The surface covered by the binder was mostly a stretch of β-sheet, bordered by loops and helices, on a Nudix hydrolase domain-containing protein from Halobacteria. All structures and binding effects described here were computed, and none was tested by experiment.

The target sequence was: MHPQRATYVKKACAYITRNGSELLVFEGPGHDGLQIPKGTVEPGEQPRVAVQREAVEESGLASFKGLQHIATDVWNRRESPPKRYVRSFYHLPVHEPRDHWVHTVTGTGEERGAEFEFSWLDLPTDATFALDLDDYVHSLTRPAEATTAGDVAAD

The starting minibinder, 78 residues long, was: DADRTVFVTSDGVIVDEDGNVLMDAEELIELDEEDFDDFFNENFDGSMNFRGVTTDDREEMRERLREFIRELRERRRQ

Predicted starting complex, target first:
Amino acid sequence: MHPQRATYVKKACAYITRNGSELLVFEGPGHDGLQIPKGTVEPGEQPRVAVQREAVEESGLASFKGLQHIATDVWNRRESPPKRYVRSFYHLPVHEPRDHWVHTVTGTGEERGAEFEFSWLDLPTDATFALDLDDYVHSLTRPAEATTAGDVAAD
Amino acid sequence: DADRTVFVTSDGVIVDEDGNVLMDAEELIELDEEDFDDFFNENFDGSMNFRGVTTDDREEMRERLREFIRELRERRRQ
Repeated sequence: MHPQRATYVKKACAYITRNGSELLVFEGPGHDGLQIPKGTVEPGEQPRVAVQREAVEESGLASFKGLQHIATDVWNRRESPPKRYVRSFYHLPVHEPRDHWVHTVTGTGEERGAEFEFSWLDLPTDATFALDLDDYVHSLTRPAEATTAGDVAAD
Repeated sequence: DADRTVFVTSDGVIVDEDGNVLMDAEELIELDEEDFDDFFNENFDGSMNFRGVTTDDREEMRERLREFIRELRERRRQ
């Protein structure tokens, strides 16, 4: 008899950038450290669709210049109750001239009505992020060996 | 399809591009050769990302996955 498989929750996480060098981050109630738009992938929804929906709902941005998958992993939430998240990270370059704004979260999720304060973080960064959300931020910067300079092609 | 990527995490969880868990470490270490071949042939028909490295060479994918399963089995022995 096989033991039952652990329960996994699918999460989609958005690295939204502008000018090839700045990452969209926010601070909101209830979390220590910087965050990025993220949310649960709904039943029957693909993660690439979920990440765009969550980005719109949480930031108010309306459109993006592209969508590139960065990484998928399993992240163990060590709080009570313990959970395992299948996280899918995407890069979404955008043209956005605002340097700062506050957005009231829309949609039907638990964060609906929360106010998120957005700003831009220069890359590379040593800033502290909540929930290990910076795990793949390093992939957004061009290494000195000049790997694909176009991979972070925002304005 | 042939361009789909399967992700193998360091914890021994195998996920597809849609985030579905195809198999986890407890299941992987119990596979015999026939079950491994069936699982591999059904799911690894495009690319594999393992520890951040993507390959589309089927023999390389198969070899790396077998080596990883041996590593997982060794961890369980300890």

Its first strand laid Phe7 against target His69 and Thr72, and Thr9 against target Val74. From its second strand, Val13 reached target Tyr8 and Val74, and Val15 met target Val86. Binder Asp18 and Asn20 hydrogen-bonded to target Lys10, while binder Glu27 formed a salt bridge with target Arg5. Each variant was built on the best design up to that point, the parent sequence.

Versus the starting sequence, a variant with serine in place of Asp24 was predicted to bind worse. This loop aspartate had only grazed target Arg5, Ala6 and Tyr8, yet with serine the binder could not be placed reliably. A negative charge near the arginine may have mattered more than such light contact suggested.

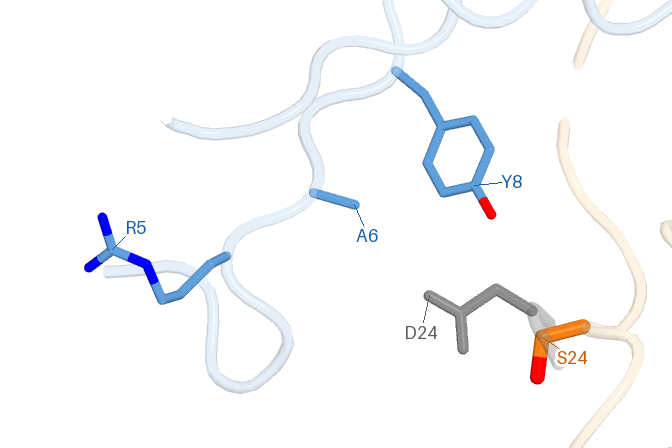
Serine (orange) in place of binder Asp24 (gray), with target Arg5, Ala6 and Tyr8 in blue. Throughout, dashed lines are the polar contacts of just the one model drawn; the text goes by what most predictions agree on, which may be fewer bonds.

With glutamine in place of Leu22, predicted affinity held about steady. The binder shifted on the target, but either loop residue merely brushed target Arg5, so the hydrophobic side chain had apparently contributed little. The parent sequence was retained.

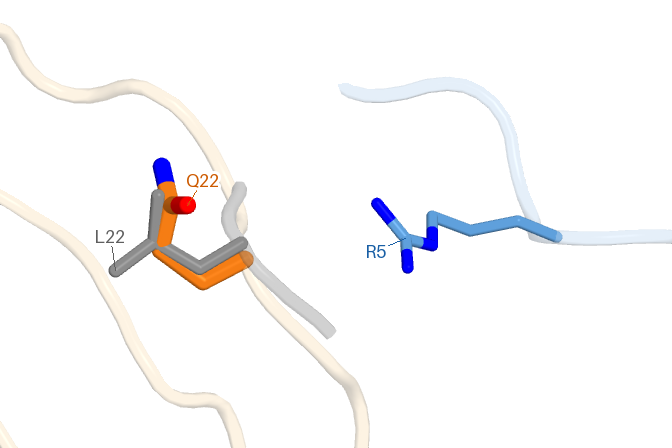
Glutamine in place of binder Leu22, beside target Arg5.

The variant with aspartate in place of Thr9 and arginine in place of Val21 fell far short of the parent sequence in modelled binding. Thr9 had rested on target Val74, while Val21, in a loop, lay against target Tyr8 and made a backbone hydrogen bond to target Arg5. No dependable complex emerged. Burying charge at either contact could have been costly, but the two effects could not be separated.

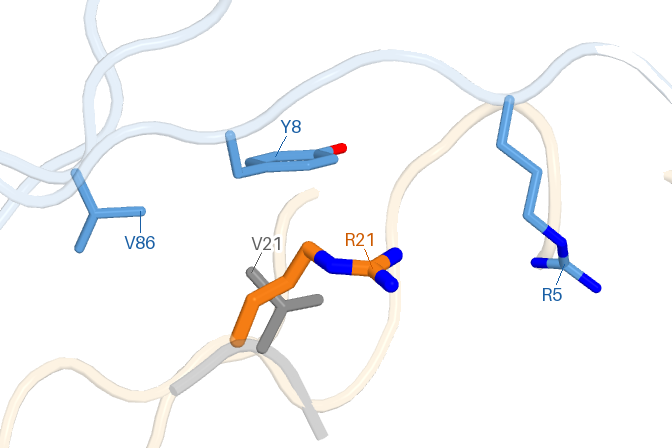
Arginine in place of binder Val21, with target Arg5, Tyr8 and Val86.

When the binder carried leucine in place of Asp11, its expected affinity rose. This loop position gave up a hydrogen bond to target Asn76 and instead packed against target Val74, and the binder shifted. Covering a nonpolar side chain plausibly paid better than a hydrogen bond for which water competes. Leu11 was carried forward.

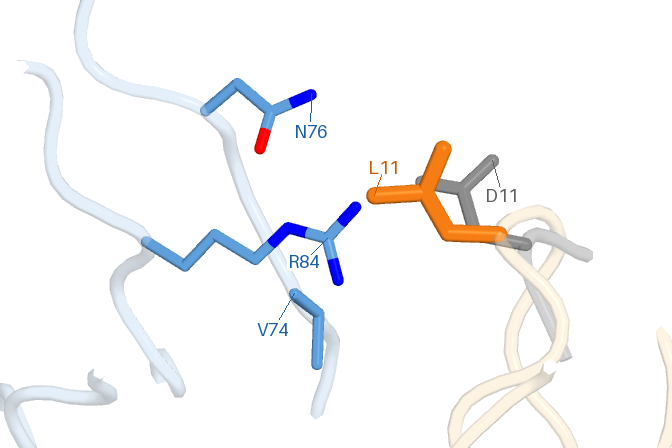
Leucine in place of binder Asp11, with target Val74, Asn76 and Arg84.

Against this new parent sequence, a variant with serine in place of Thr9 and proline in place of Met23 was computed to bind worse. Thr9 had by then been leaning on target Asp73, and Met23, in a loop, had skimmed target Arg5; the variant had no well-defined placement. Serine suits strands less than threonine does, and proline restricts the backbone, so either might have been responsible.

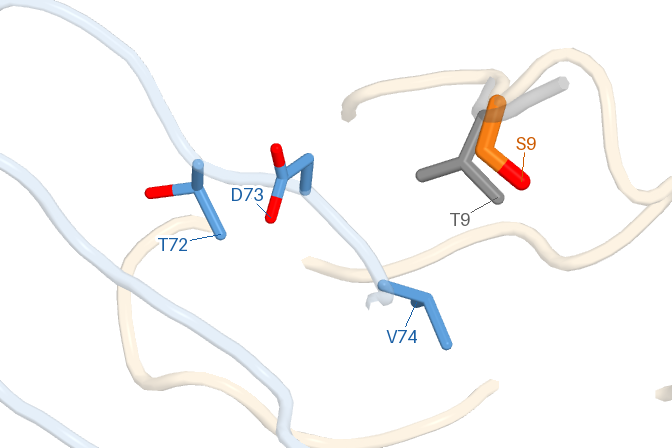
Serine in place of binder Thr9, with target Thr72, Asp73 and Val74.

With alanine in place of Val13, modelled affinity stayed roughly level. The smaller strand residue kept target Tyr8 but lost target Val74, which binder Thr9 picked up, perhaps compensating. The replacement was not kept.

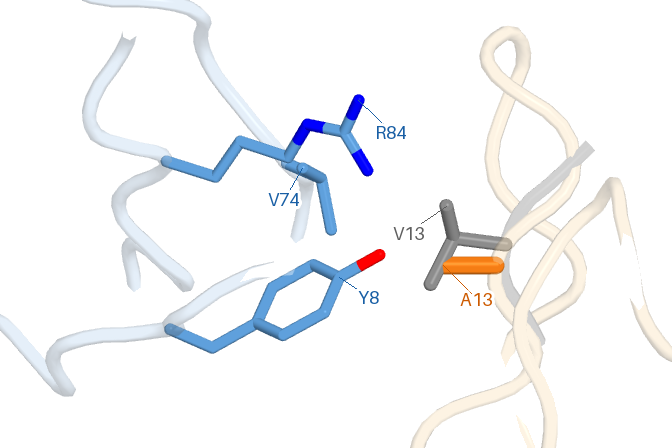
Alanine in place of binder Val13, with target Tyr8, Val74 and Arg84.

The variant with methionine in place of Gly52 outperformed the parent sequence in predicted binding. The loop glycine had made no lasting contact, whereas methionine reached target Ala71 on a strand and Tyr136 on a helix. Binder Thr9 also regained target Val74. The long, flexible side chain probably helped by covering nonpolar surface that had gone unused, and Met52 joined the parent sequence.

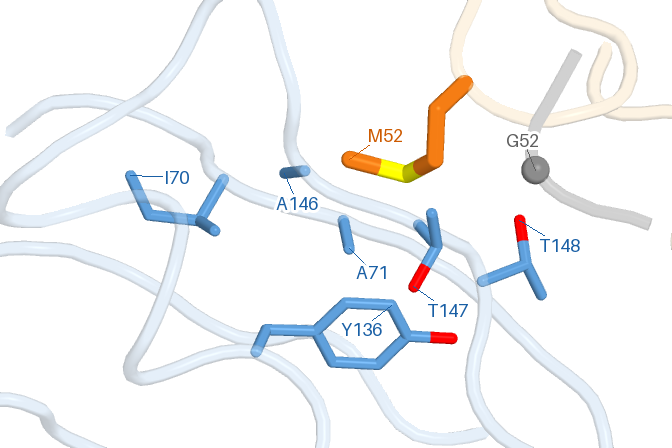
Methionine in place of binder Gly52, with target residues including Ile70, Ala71 and Tyr136.

When the binder carried leucine in place of Phe7, its computed affinity fell sharply. Leucine still met target Thr72 but lost His69, and on the binder's second strand Val15 came away from target Val86. Hydrophobicity alone seemed insufficient: the broad aromatic ring may have both spanned the two target residues and helped seat the strands.

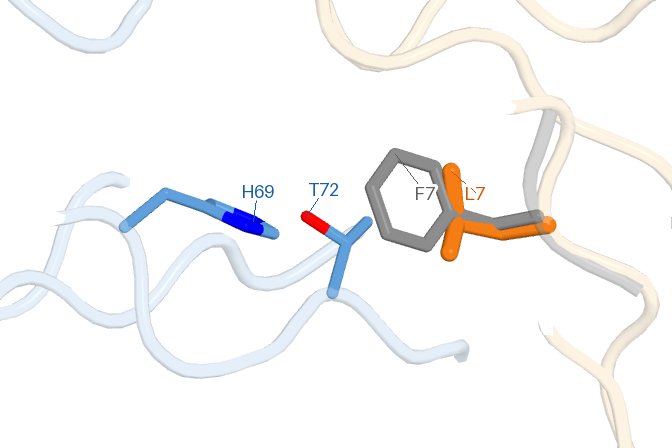
Leucine in place of binder Phe7, with target His69 and Thr72.

Compared with the parent sequence, a variant with tyrosine in place of Val21 and aspartate in place of Glu27 was predicted to bind far worse. Val21 had sat against target Tyr8, and Glu27, on the first helix, had paired with target Arg5; now no convincing binding mode appeared. Tyrosine might have crowded the interface, or the shorter acid might have failed to reach the arginine.

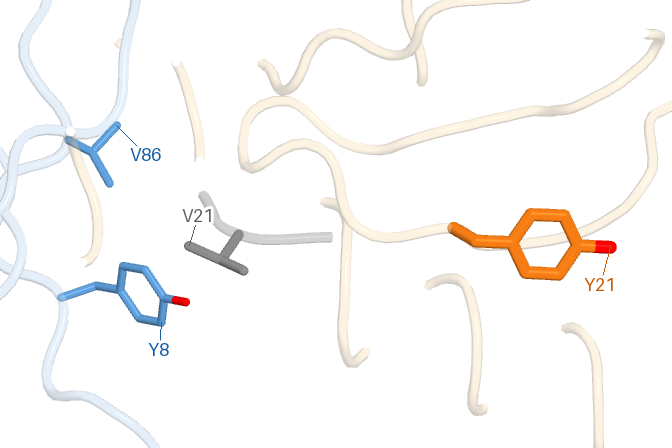
Tyrosine in place of binder Val21, overlaid on the parent's pose, with target Tyr8 and Val86.

With methionine in place of Val13 and lysine in place of Glu17, expected affinity dropped steeply. Val13 had fitted against target Tyr8 and Val74, and Glu17, in a loop, had scarcely reached target Pro47. The variant could not be positioned with confidence. Methionine may have been too long for its site, although the charge reversal was also a candidate.

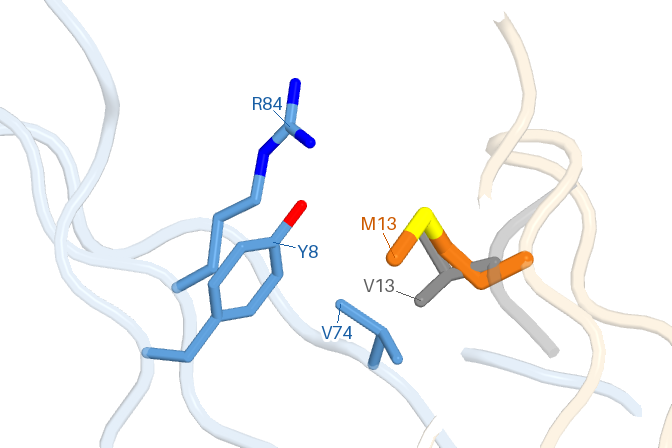
Methionine in place of binder Val13, with target Tyr8, Val74 and Arg84.

The variant with threonine in place of Val13 roughly matched the parent sequence in modelled binding. Threonine, shaped much like valine, preserved the packing against target Tyr8 and Val74 and added a hydrogen bond to that tyrosine. The bond perhaps only repaid the cost of stripping water from the hydroxyl. Valine stayed.

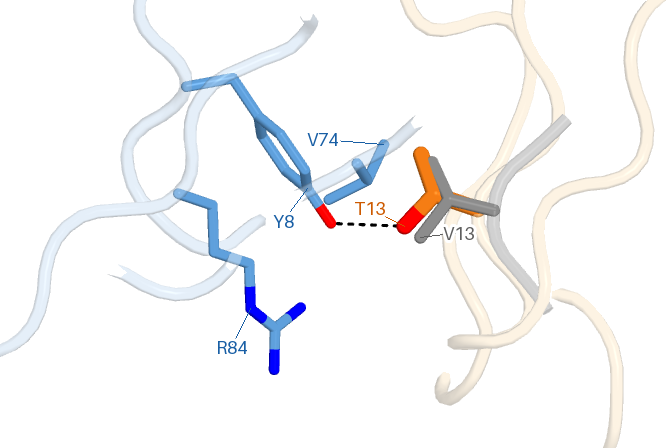
Threonine in place of binder Val13, with target Tyr8, Val74 and Arg84.

When the binder carried valine in place of Phe7, its predicted affinity fell a long way. Valine lost target His69 and hardly reached Thr72, and binder Val15 again parted from target Val86. Since valine is well suited to strands, the missing ring was the likelier cause, as with leucine.

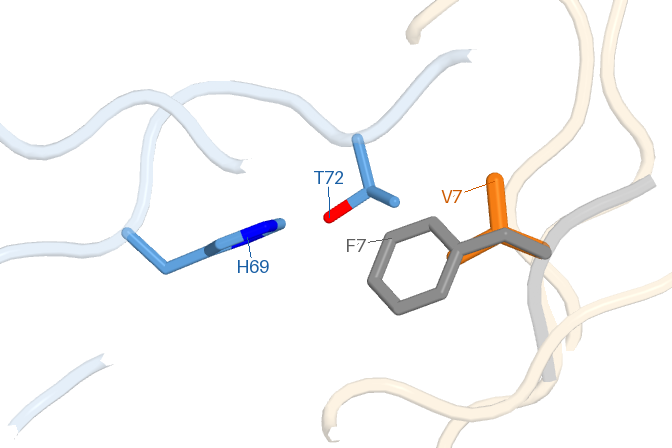
Valine in place of binder Phe7, with target His69 and Thr72.

Versus the parent sequence, a variant with leucine in place of Ser10 was computed to bind much worse. The serine had held no stable contact with the target, yet leucine left the binder without a reliable placement. The contacts did not explain this; possibly the loop between the binder's strands needed a small or polar residue.

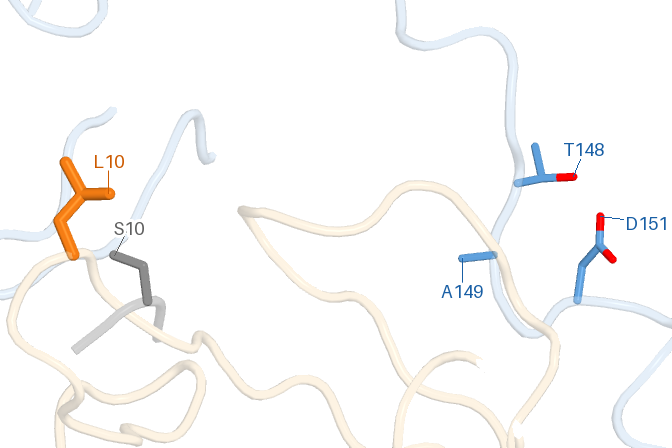
Leucine in place of binder Ser10, with target Thr148, Ala149 and Asp151.

With proline in place of Glu27 and glycine in place of Met52, modelled affinity went down greatly. Both the salt bridge to target Arg5 and the packing against target Ala71 and Tyr136 vanished. The binder moved, and its Asp24 gained a hydrogen bond to target Tyr8 and a salt bridge to target Arg84, without making up the deficit. Removing methionine presumably undid its earlier benefit, and proline may also have disturbed the helix.

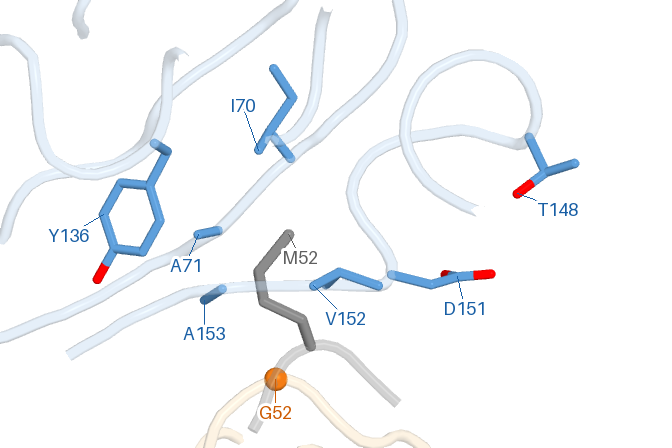
Glycine in place of binder Met52, with target residues including Ile70, Ala71 and Tyr136.

The variant with glutamate in place of Ala2 and tryptophan in place of Glu17 surpassed the parent sequence in predicted binding. Where Glu17 had only grazed target Pro47, tryptophan lay against target His69, and binder Asp24 settled onto target Arg5. Loop position 2 made no persistent contact before or after. Ring-against-ring packing was a plausible explanation, but neither replacement was tried alone, and both were carried forward.

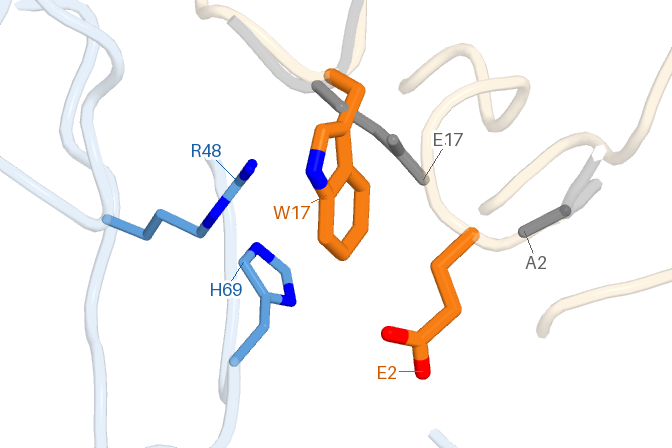
Tryptophan in place of binder Glu17 and glutamate in place of Ala2, with target Arg48 and His69.

When the binder carried phenylalanine in place of Leu11 and glutamate in place of Val21, its expected affinity plunged. Leu11 had covered target Val74 and Val21 target Tyr8, and the variant yielded no trustworthy complex. Extra bulk at the first site or buried charge at the second could have accounted for the loss.

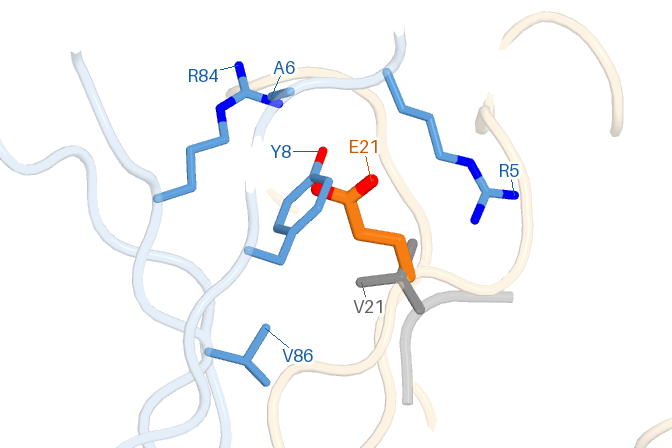
Glutamate in place of binder Val21, overlaid on the parent's pose, with target Arg5, Ala6, Tyr8, Arg84 and Val86.

The best design overall thus carried Glu2, Leu11, Trp17 and Met52. Its interface was modelled with confidence, and it was predicted to bind far better than the starting minibinder.

Its sequence was: DEDRTVFVTSLGVIVDWDGNVLMDAEELIELDEEDFDDFFNENFDGSMNFRMVTTDDREEMRERLREFIRELRERRRQ

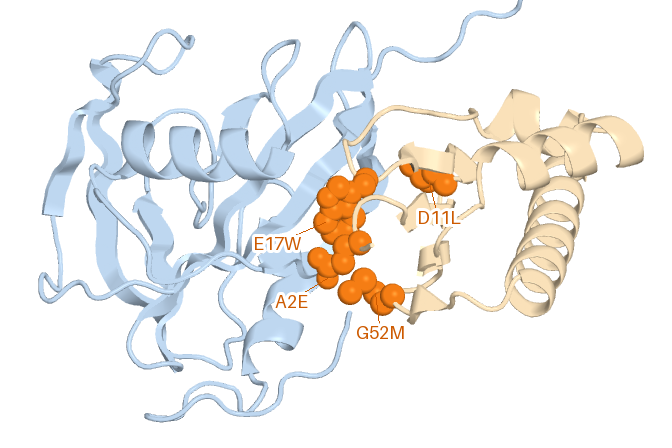
The whole final complex, with the target pale blue, the binder pale orange and the replaced side chains as orange spheres.

Taken together, the predictions favored broad nonpolar coverage of the target's sheet. On the binder, that meant an aromatic ring at position 7 against target His69 and Thr72, leucine at 11 over target Val74, and methionine at 52 reaching target Ala71 and Tyr136. Tryptophan at 17, beside target His69, was favored in company with Glu2. Compact, β-branched residues at binder positions 9, 13, 15 and 21 completed the packing, with 13 also accepting alanine or threonine.

Around this core, the preferred model kept polar partners for the target's basic residues: binder Asp18 (through its backbone) and Asn20 at target Lys10, binder Glu27 at target Arg5, and binder Asp24 at target Arg5 and Arg84, with a further hydrogen bond to target Tyr8. The predictions argued against smaller aliphatic residues at binder position 7, leucine at 10 and serine at 24. More tentatively, because these came in pairs, they discouraged charge at 9 or 21, larger side chains at 11, 13 or 21, and proline at 23 or 27.